# Redesigning a minibinder for a Streptomyces ATP-binding protein

A lone tryptophan sits on a helix at this site, one turn from an arginine and near an exposed β-strand. It belongs to the target, an ATP-binding protein from Streptomyces. Every structure and binding outcome described here was computed, not measured.

Target sequence: MPDGDRRFVPQDAAEARARVAEALEVAATGAGGPPSPTAVGDALLVTSELVTNALRHGGGLTGFGVALGPGAVTITVADASGELPRLADGRGTGRVSGPAEGGFGWPLVRLLAQEIRLSLLPEGGKTIEVRLPLH

Starting minibinder: QEVLVEITPDFPEDERRVTIRLTADDGTYHLELRQARAGEEPKSFYLTVPKDQPREDFREILRSVLEQFGPDDDFPLDRIADALAQ

Co-folded model of the target and the binder:
């Protein structure tokens, strides 16, 4: 096995986004051609939402993965909570008098994803896998 | 693997096809929600939950998931919950 395999869990969303960006550069050399600029942006946004949810609401990020497939990238986040994810719902009822709260939230992940897999684990914790198109 | 619920609600006004399938194996419940509109890529949601919970608690998990990931308020949540009870 090459010793360049880094299996460290990212410490924050910026590090996670950097790993996703690296994987997408590898995909650009694949048979399907480079990912579209929209696909890159969507993958980075989804990564930020999933990692932020794990850190703020999931009891910490316990796993992270990026996998390339035919025309798609899958982002995997694991955390310590057996509760359903608490991303912002994005359906705020209107204008707020103060600063707007939250990020793009679960509705954005649902909109962008081809597939979402949520697994609650018997020992506690959960994994969330999101598959996104590259083109 | 045992099929507990399989429902294909019809949404003719927006040409949507939705499939909901709930199955179970020895230790796990599996939910699959697929949605497709004409001319669009299908979208899928999968949920896996350990069976170490009472069936009523699993119904509440299903309700919460379908409210967050289901197509809209007209979705037949109560029919799915009733199928699990009966």
């Amino acid at each position: 096995m090459p010793d360049g395999d880094r299996r460290f869990v990212p410490q924050d969303a910026a590090e996670a986004r950097a790993r996703v960006a690296e994987a997408l550069e590898v995909a650009a050399t694949g048979a399907g051609g480079p990912p579209s600029p929209t696909a890159v942006g969507d993958a980075l946004l989804v990564t930020s939402e999933l990692v932020t949810n794990a850190l703020r609401h999931g009891g910490g990020l316990t796993g992270f993965g990026v996998a390339l497939g035919p025309g798609a990238v899958t982002i995997t986040v694991a955390d310590a909570s057996g509760e359903l994810p608490r991303l912002a719902d994005g359906r705020g009822t209107g204008r707020v008098s103060g600063p707007a709260e939250g990020g793009f939230g679960w509705p954005l992940v649902r909109l962008l994803a081809q597939e979402i897999r949520l697994s609650l684990l018997p020992e506690g914790g959960k994994t969330i896998e999101v598959r996104l198109p590259l083109h | 693997q045992e099929v507990l619920v399989e429902i294909t609600p019809d949404f003719p006004e927006d040409e949507r096809r939705v499939t909901i399938r709930l199955t179970a194996d020895d230790g796990t419940y599996h939910l699959e929600l697929r949605q497709a509109r004409a001319g669009e890529e299908p979208k899928s949601f999968y949920l896996t939950v350990p069976k170490d919970q009472p069936r009523e608690d699993f119904r509440e998990i299903l309700r919460s998931v379908l409210e967050q990931f289901g197509p809209d308020d007209d979705f037949p949540l109560d029919r799915i919950a009733d199928a699990l009870a009966q």

In the starting model, the binder's fourth strand (residues 43 to 50) paired with the target's strand from Gln114 to Leu120 through backbone hydrogen bonds. Gln68 and Phe69, on the binder's first helix, met the target's Trp106 and Arg110. Each candidate was built on the current lead, initially this design.

Candidate 1. When leucine 47 to methionine and glutamine 68 to tryptophan were modeled, the complex was about as stable as before. Methionine took over leucine's contact with the target's Leu118, while tryptophan kept the backbone hydrogen bond to Arg110 and also leaned against it. The pose shifted, however, and the binder's Phe69 left the target's Trp106. The starting design stayed.

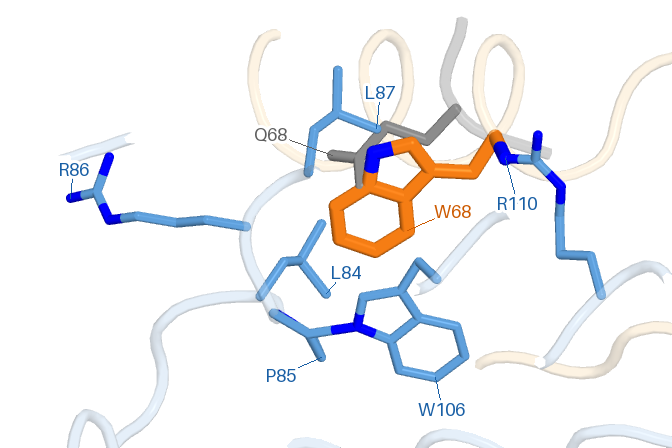
Glutamine 68 to tryptophan near the target's Trp106 and Arg110, with the old side chain gray, the new one orange and target residues blue. The close-ups each come from a single predicted structure, whose polar contacts are dashed; some don't hold up in repeat predictions, and the text doesn't count them.

Candidate 2. The predicted outcome of lysine 43 to leucine, proline 50 to valine, glutamine 68 to leucine and glycine 70 to tryptophan was a greatly destabilized complex. No reliable pose emerged. Lys43 and Gln68 had hydrogen-bonded around the target's Arg110, and Pro50 had rested on Leu120 and Pro122, so both ends of the interface may have suffered.

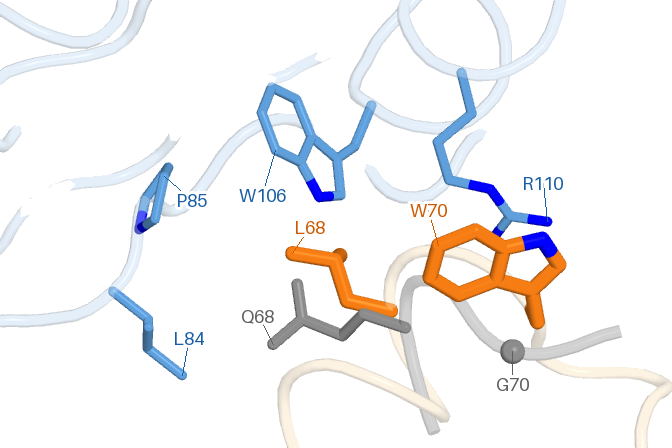
Glutamine 68 to leucine and glycine 70 to tryptophan, overlaid on the earlier pose near the target's Trp106 and Arg110.

Candidate 3. The variant with tyrosine 46 to proline, leucine 47 to tyrosine, proline 50 to tryptophan and phenylalanine 69 to proline was predicted to engage the target far less strongly than the current lead. Its placement was uncertain. Proline lacks the backbone NH that position 46 used in pairing with the target's Ile116 and Leu118, and it also disrupts helices, so both new prolines were plausible culprits.

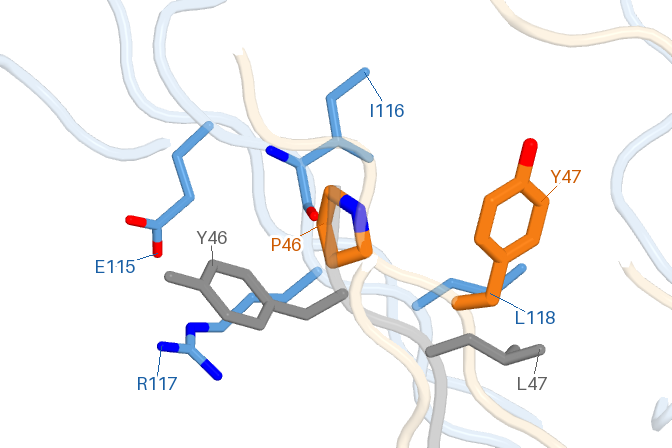
Tyrosine 46 to proline and leucine 47 to tyrosine, overlaid on the earlier pose beside the target's Glu115 to Leu118.

Candidate 4. Serine 44 to glutamate with serine 64 to phenylalanine pushed predicted binding essentially nowhere. Glutamate preserved the backbone pairing but brought negative charge close to the target's Glu115. Phenylalanine reached the target's Leu84 and Pro85, where serine had no lasting contact. Repulsion and new packing may have canceled, and neither change was kept.

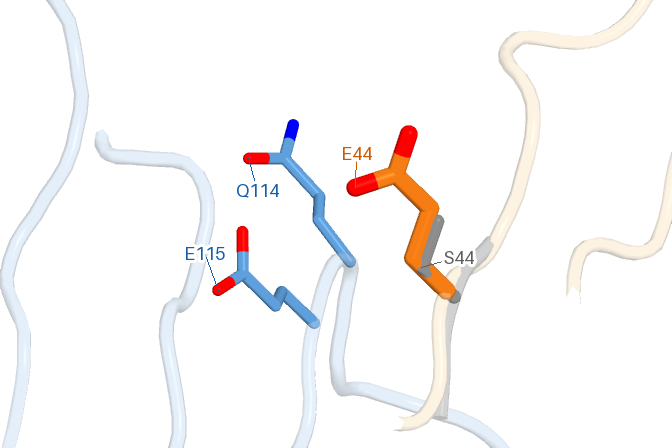
Serine 44 to glutamate beside the target's Gln114 and Glu115.

Candidate 5. Phenylalanine 45 to isoleucine, tyrosine 46 to glutamate, leucine 47 to phenylalanine and phenylalanine 69 to isoleucine were expected to leave the binder much less able to bind. Position 45 lost the target's Leu118, and position 69 stopped packing against Trp106 and Arg110. Glu46 formed a salt bridge with the target's Arg117 but sat near the like-charged Glu115. Phe47's wider reach, to the target's Leu84 and Leu120, apparently could not compensate.

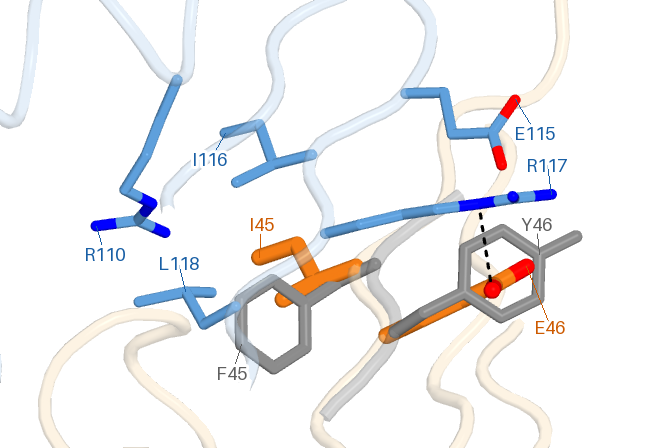
Tyrosine 46 to glutamate and phenylalanine 45 to isoleucine near the target's Glu115, Ile116, Arg117 and Leu118.

Candidate 6. When serine 44 to valine and glutamine 53 to isoleucine were modeled, the complex was stabilized, and this became the current lead. Valine kept the backbone bonds to the target's Gln114 and Ile116, while position 53, in a loop, made no steady contact before or after. The contacts did not explain the gain, though valine's preference for β-strands may have helped.

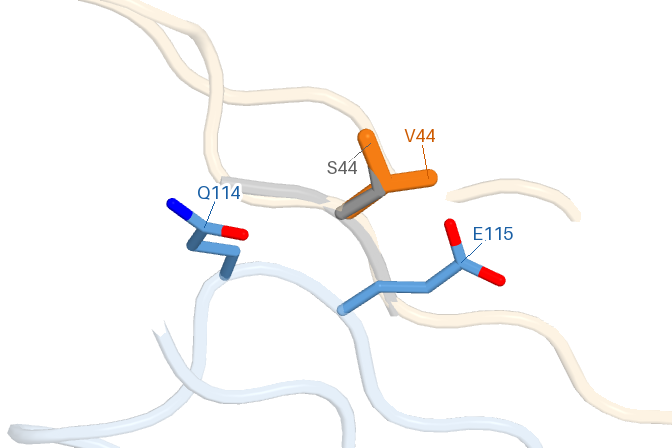
Serine 44 to valine beside the target's Gln114 and Glu115.

Candidate 7. Valine 49 to methionine with serine 64 to asparagine destabilized the predicted complex. Methionine still lay against the target's Leu120, but asparagine lost serine's faint contact with the target's Leu84 and Arg86. Replacing a strand-friendly valine with a flexible side chain may also have been costly.

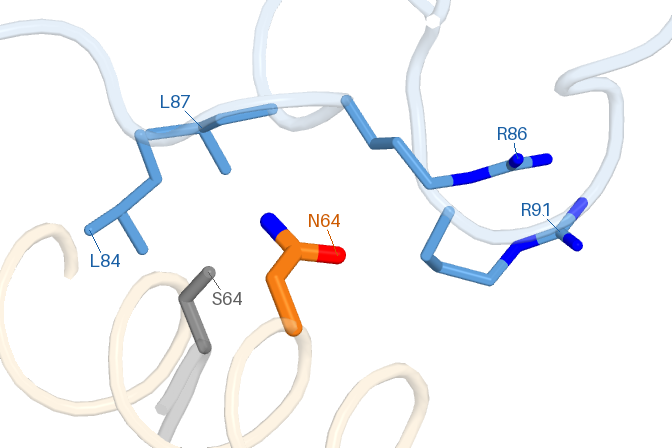
Serine 64 to asparagine near the target's Leu84, Arg86 and Leu87.

Candidate 8. With glutamate 41 to proline and tyrosine 46 to threonine, the binder was predicted to engage the target about as strongly as the current lead, which stayed. Threonine maintained the strand pairing but lost tyrosine's packing on the target's Glu115 and Arg117. The binder's Val44 picked up Glu115, perhaps compensating. Proline gave up only a glancing contact with the target's Gln114.

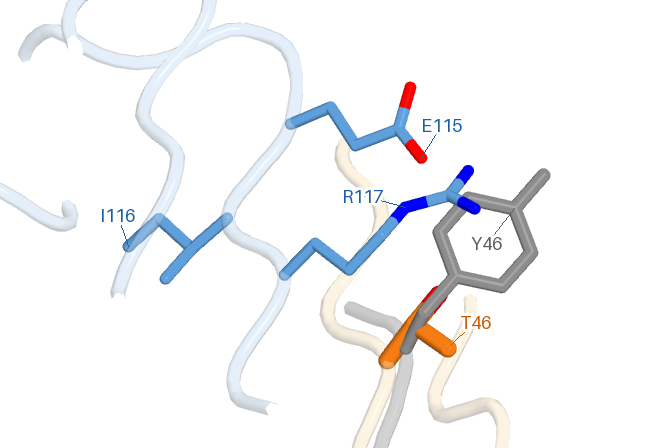
Tyrosine 46 to threonine opposite the target's Glu115, Ile116 and Arg117.

Candidate 9. Tyrosine 46 to threonine with valine 65 to threonine pushed predicted binding downward. Thr46 touched the target's Arg117 this time, and position 65 still just grazed the target's Leu84. Since Thr46 had been tolerated before, the added polarity in the binder's helix may have mattered.

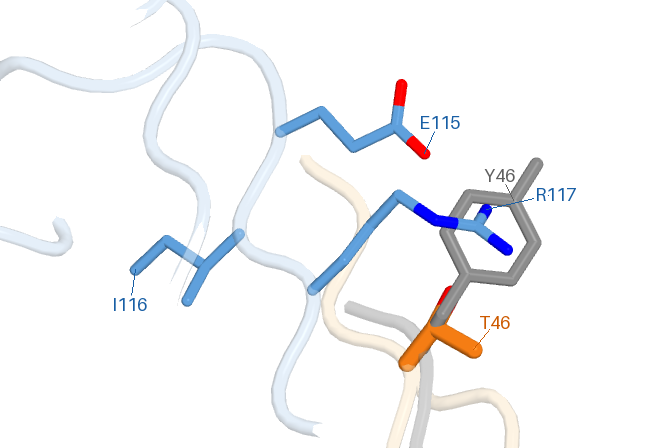
Tyrosine 46 to threonine beside the target's Glu115 and Arg117.

Candidate 10. Arginine 63 to valine and phenylalanine 75 to aspartate were expected to leave the binder better able to bind, and both entered the current lead. Neither position consistently touched the target, before or after. Elsewhere, the binder's Gln68 settled against the target's Arg110 while Phe69 left Trp106, so any benefit was probably indirect.

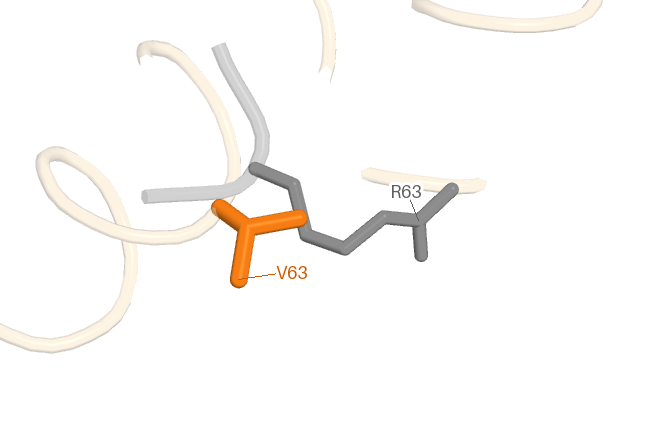
Arginine 63 to valine, with the old binder overlaid on the new pose and no target residue near enough to draw.

Candidate 11. When leucine 47 to arginine, threonine 48 to valine, isoleucine 61 to valine and glutamine 68 to phenylalanine were modeled, the complex was severely destabilized. No trustworthy pose was found. Arginine put a charge where leucine had met the target's hydrophobic Leu118, and valine shortened a side chain resting on the target's Leu84. Phenylalanine could not reproduce glutamine's side-chain hydrogen bonding around Trp106 and Arg110. Any of these might have contributed.

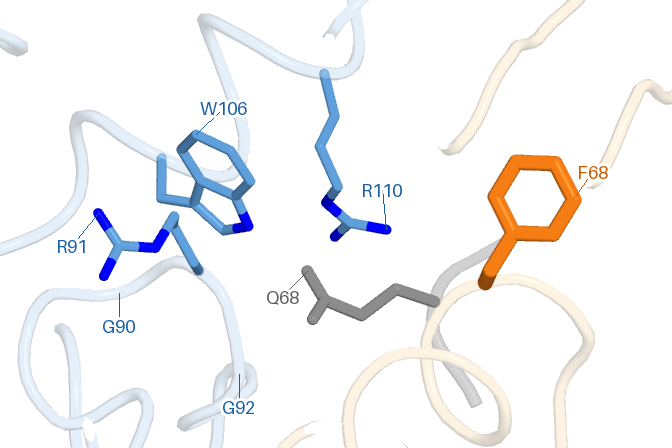
Glutamine 68 to phenylalanine, overlaid on the earlier pose near the target's Trp106 and Arg110.

Candidate 12. The computed outcome of tyrosine 46 to threonine with glutamate 60 to aspartate was a much less stable complex. Threonine again kept the pairing and the target's Arg117, ceding Glu115 to the binder's Val44. Position 60 stayed clear of the target. The contacts hardly explained so large a drop, although aspartate suits a helix less well than glutamate.

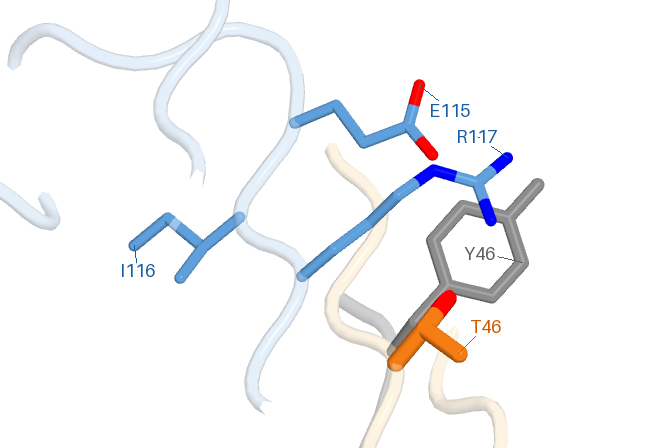
Tyrosine 46 to threonine facing the target's Glu115 to Arg117.

Candidate 13. The variant with proline 50 to phenylalanine and isoleucine 53 to tyrosine was predicted to engage the target far less strongly than the current lead. Phenylalanine gained a backbone bond to the target's Leu120 but shifted its packing from that residue to Leu121, keeping Pro122. Ile53 had by now come to rest on the target's Leu84, whereas tyrosine turned to Leu120. The two rings may have been too bulky for this end of the strand.

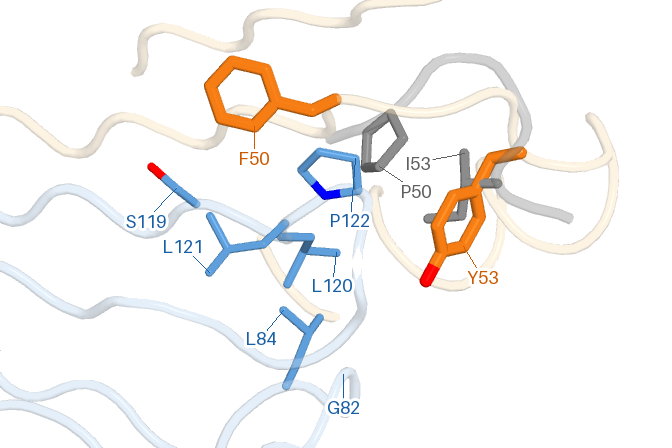
Proline 50 to phenylalanine and isoleucine 53 to tyrosine near the target's Leu84, Leu120, Leu121 and Pro122.

Candidate 14. Aspartate 10 to threonine with phenylalanine 69 to histidine pushed predicted binding down. Histidine stayed against the target's Arg110 but lost Ile116, and the binder's Gln68 lost its hydrogen bond to Trp106. Position 10 lay in a loop without steady target contact, and its share of the decline could not be separated.

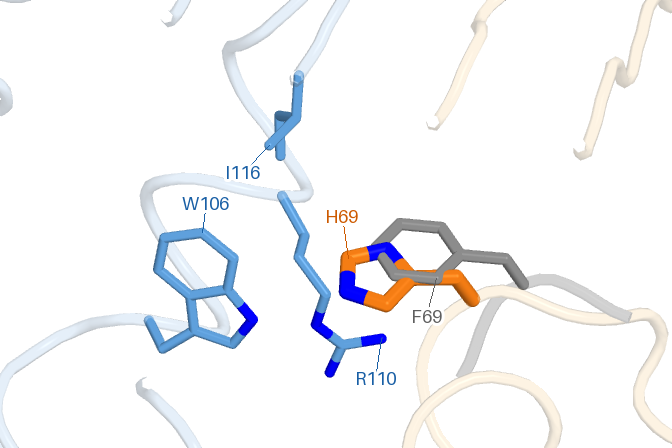
Phenylalanine 69 to histidine among the target's Trp106, Arg110 and Ile116.

Candidate 15. Threonine 48 to serine, serine 64 to threonine, phenylalanine 69 to histidine and alanine 81 to methionine were expected to leave the binder better able to bind, and all entered the current lead. Ser48 kept threonine's backbone bonds and its contact with the target's Ser119. Thr64 nestled against the target's Leu84 and Arg86, where serine had only brushed Leu87, and Gln68 gained a hydrogen bond to the target's Pro85 backbone. This closer hold on the loop may have offset His69 again missing Ile116. Met81 made no lasting target contact.

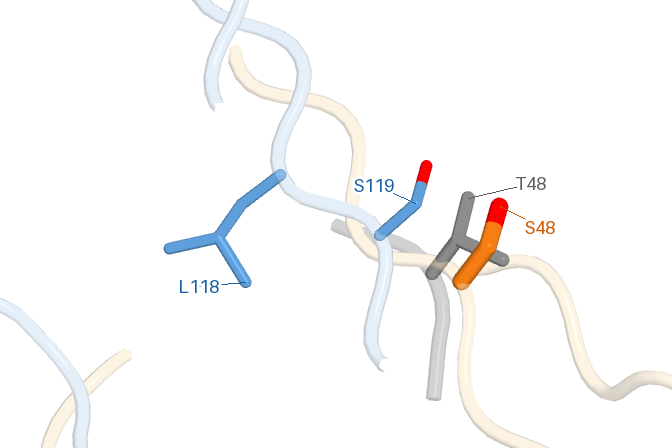
Threonine 48 to serine beside the target's Leu118 and Ser119.

Candidate 16. When tyrosine 46 to threonine and serine 48 to threonine were modeled, the complex was greatly destabilized. Position 48 kept its contacts, and position 46 again surrendered the target's Glu115 to the binder's Val44. Each threonine had been tolerated in an earlier design, so the size of the loss remained unexplained.

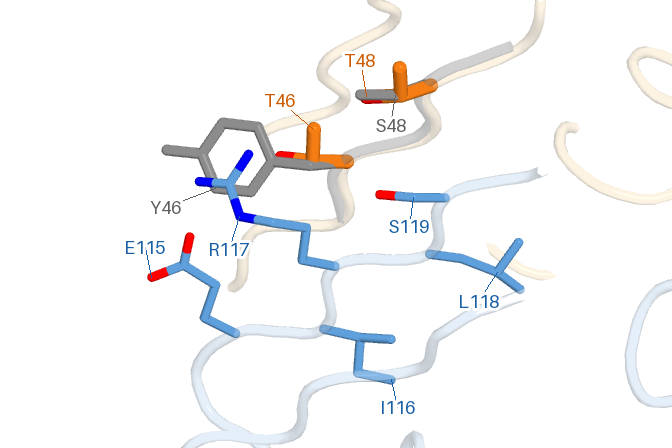
Tyrosine 46 and serine 48 each changed to threonine, along the target's Glu115 to Ser119.

Candidate 17. Proline 50 to lysine with glutamine 68 to arginine sharply destabilized the predicted complex. Lysine kept the target's Pro122 but lost Leu120. Arginine traded the hydrogen bond to the target's Trp106 for packing, and no longer lay against Arg110, whose positive charge may have repelled it. New contacts between the binder's His69 and Trp106 did not rescue the design.

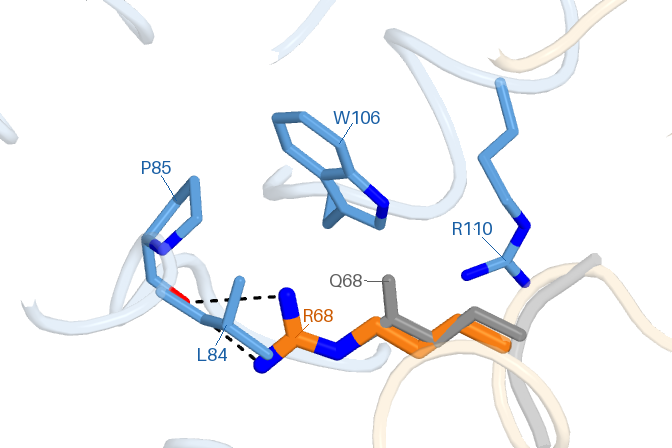
Glutamine 68 to arginine among the target's Leu84, Pro85, Trp106 and Arg110.

Candidate 15 was the best overall, with a confidently modeled interface and predicted binding far better than the start. It combined the changes from candidates 6, 10 and 15.

Final sequence: QEVLVEITPDFPEDERRVTIRLTADDGTYHLELRQARAGEEPKVFYLSVPKDIPREDFREILVTVLEQHGPDDDDPLDRIMDALAQ

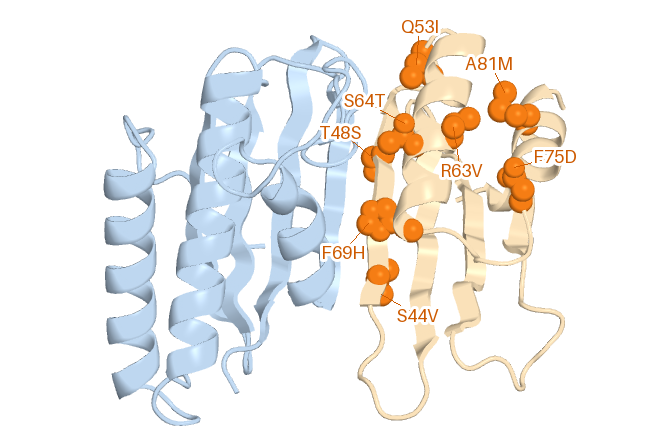
The final complex, with the target pale blue, the binder pale orange and side chains that differ from the start as orange spheres.

The predictions favored a binder strand whose backbone pairs with the target's Gln114 to Leu120 through positions 44, 46 and 48, here valine, tyrosine and serine. Tyr46 spanned the target's oppositely charged Glu115 and Arg117, and no candidate with threonine there improved. Hydrophobic Phe45, Leu47, Val49 and Pro50 covered the target's Ile116, Leu118, Leu120 and Pro122.

On the binder's helix, they favored Ile61 and a compact Thr64 against the target's Leu84 loop, a neutral, hydrogen-bonding Gln68 linking the target's Pro85, Trp106 and Arg110, and a ring at position 69 against Arg110. They argued against proline within the paired strand, replacing Pro50, negative charge near the target's Glu115, and arginine at binder positions 47 or 68. Because changes always came in groups, each preference remains an inference.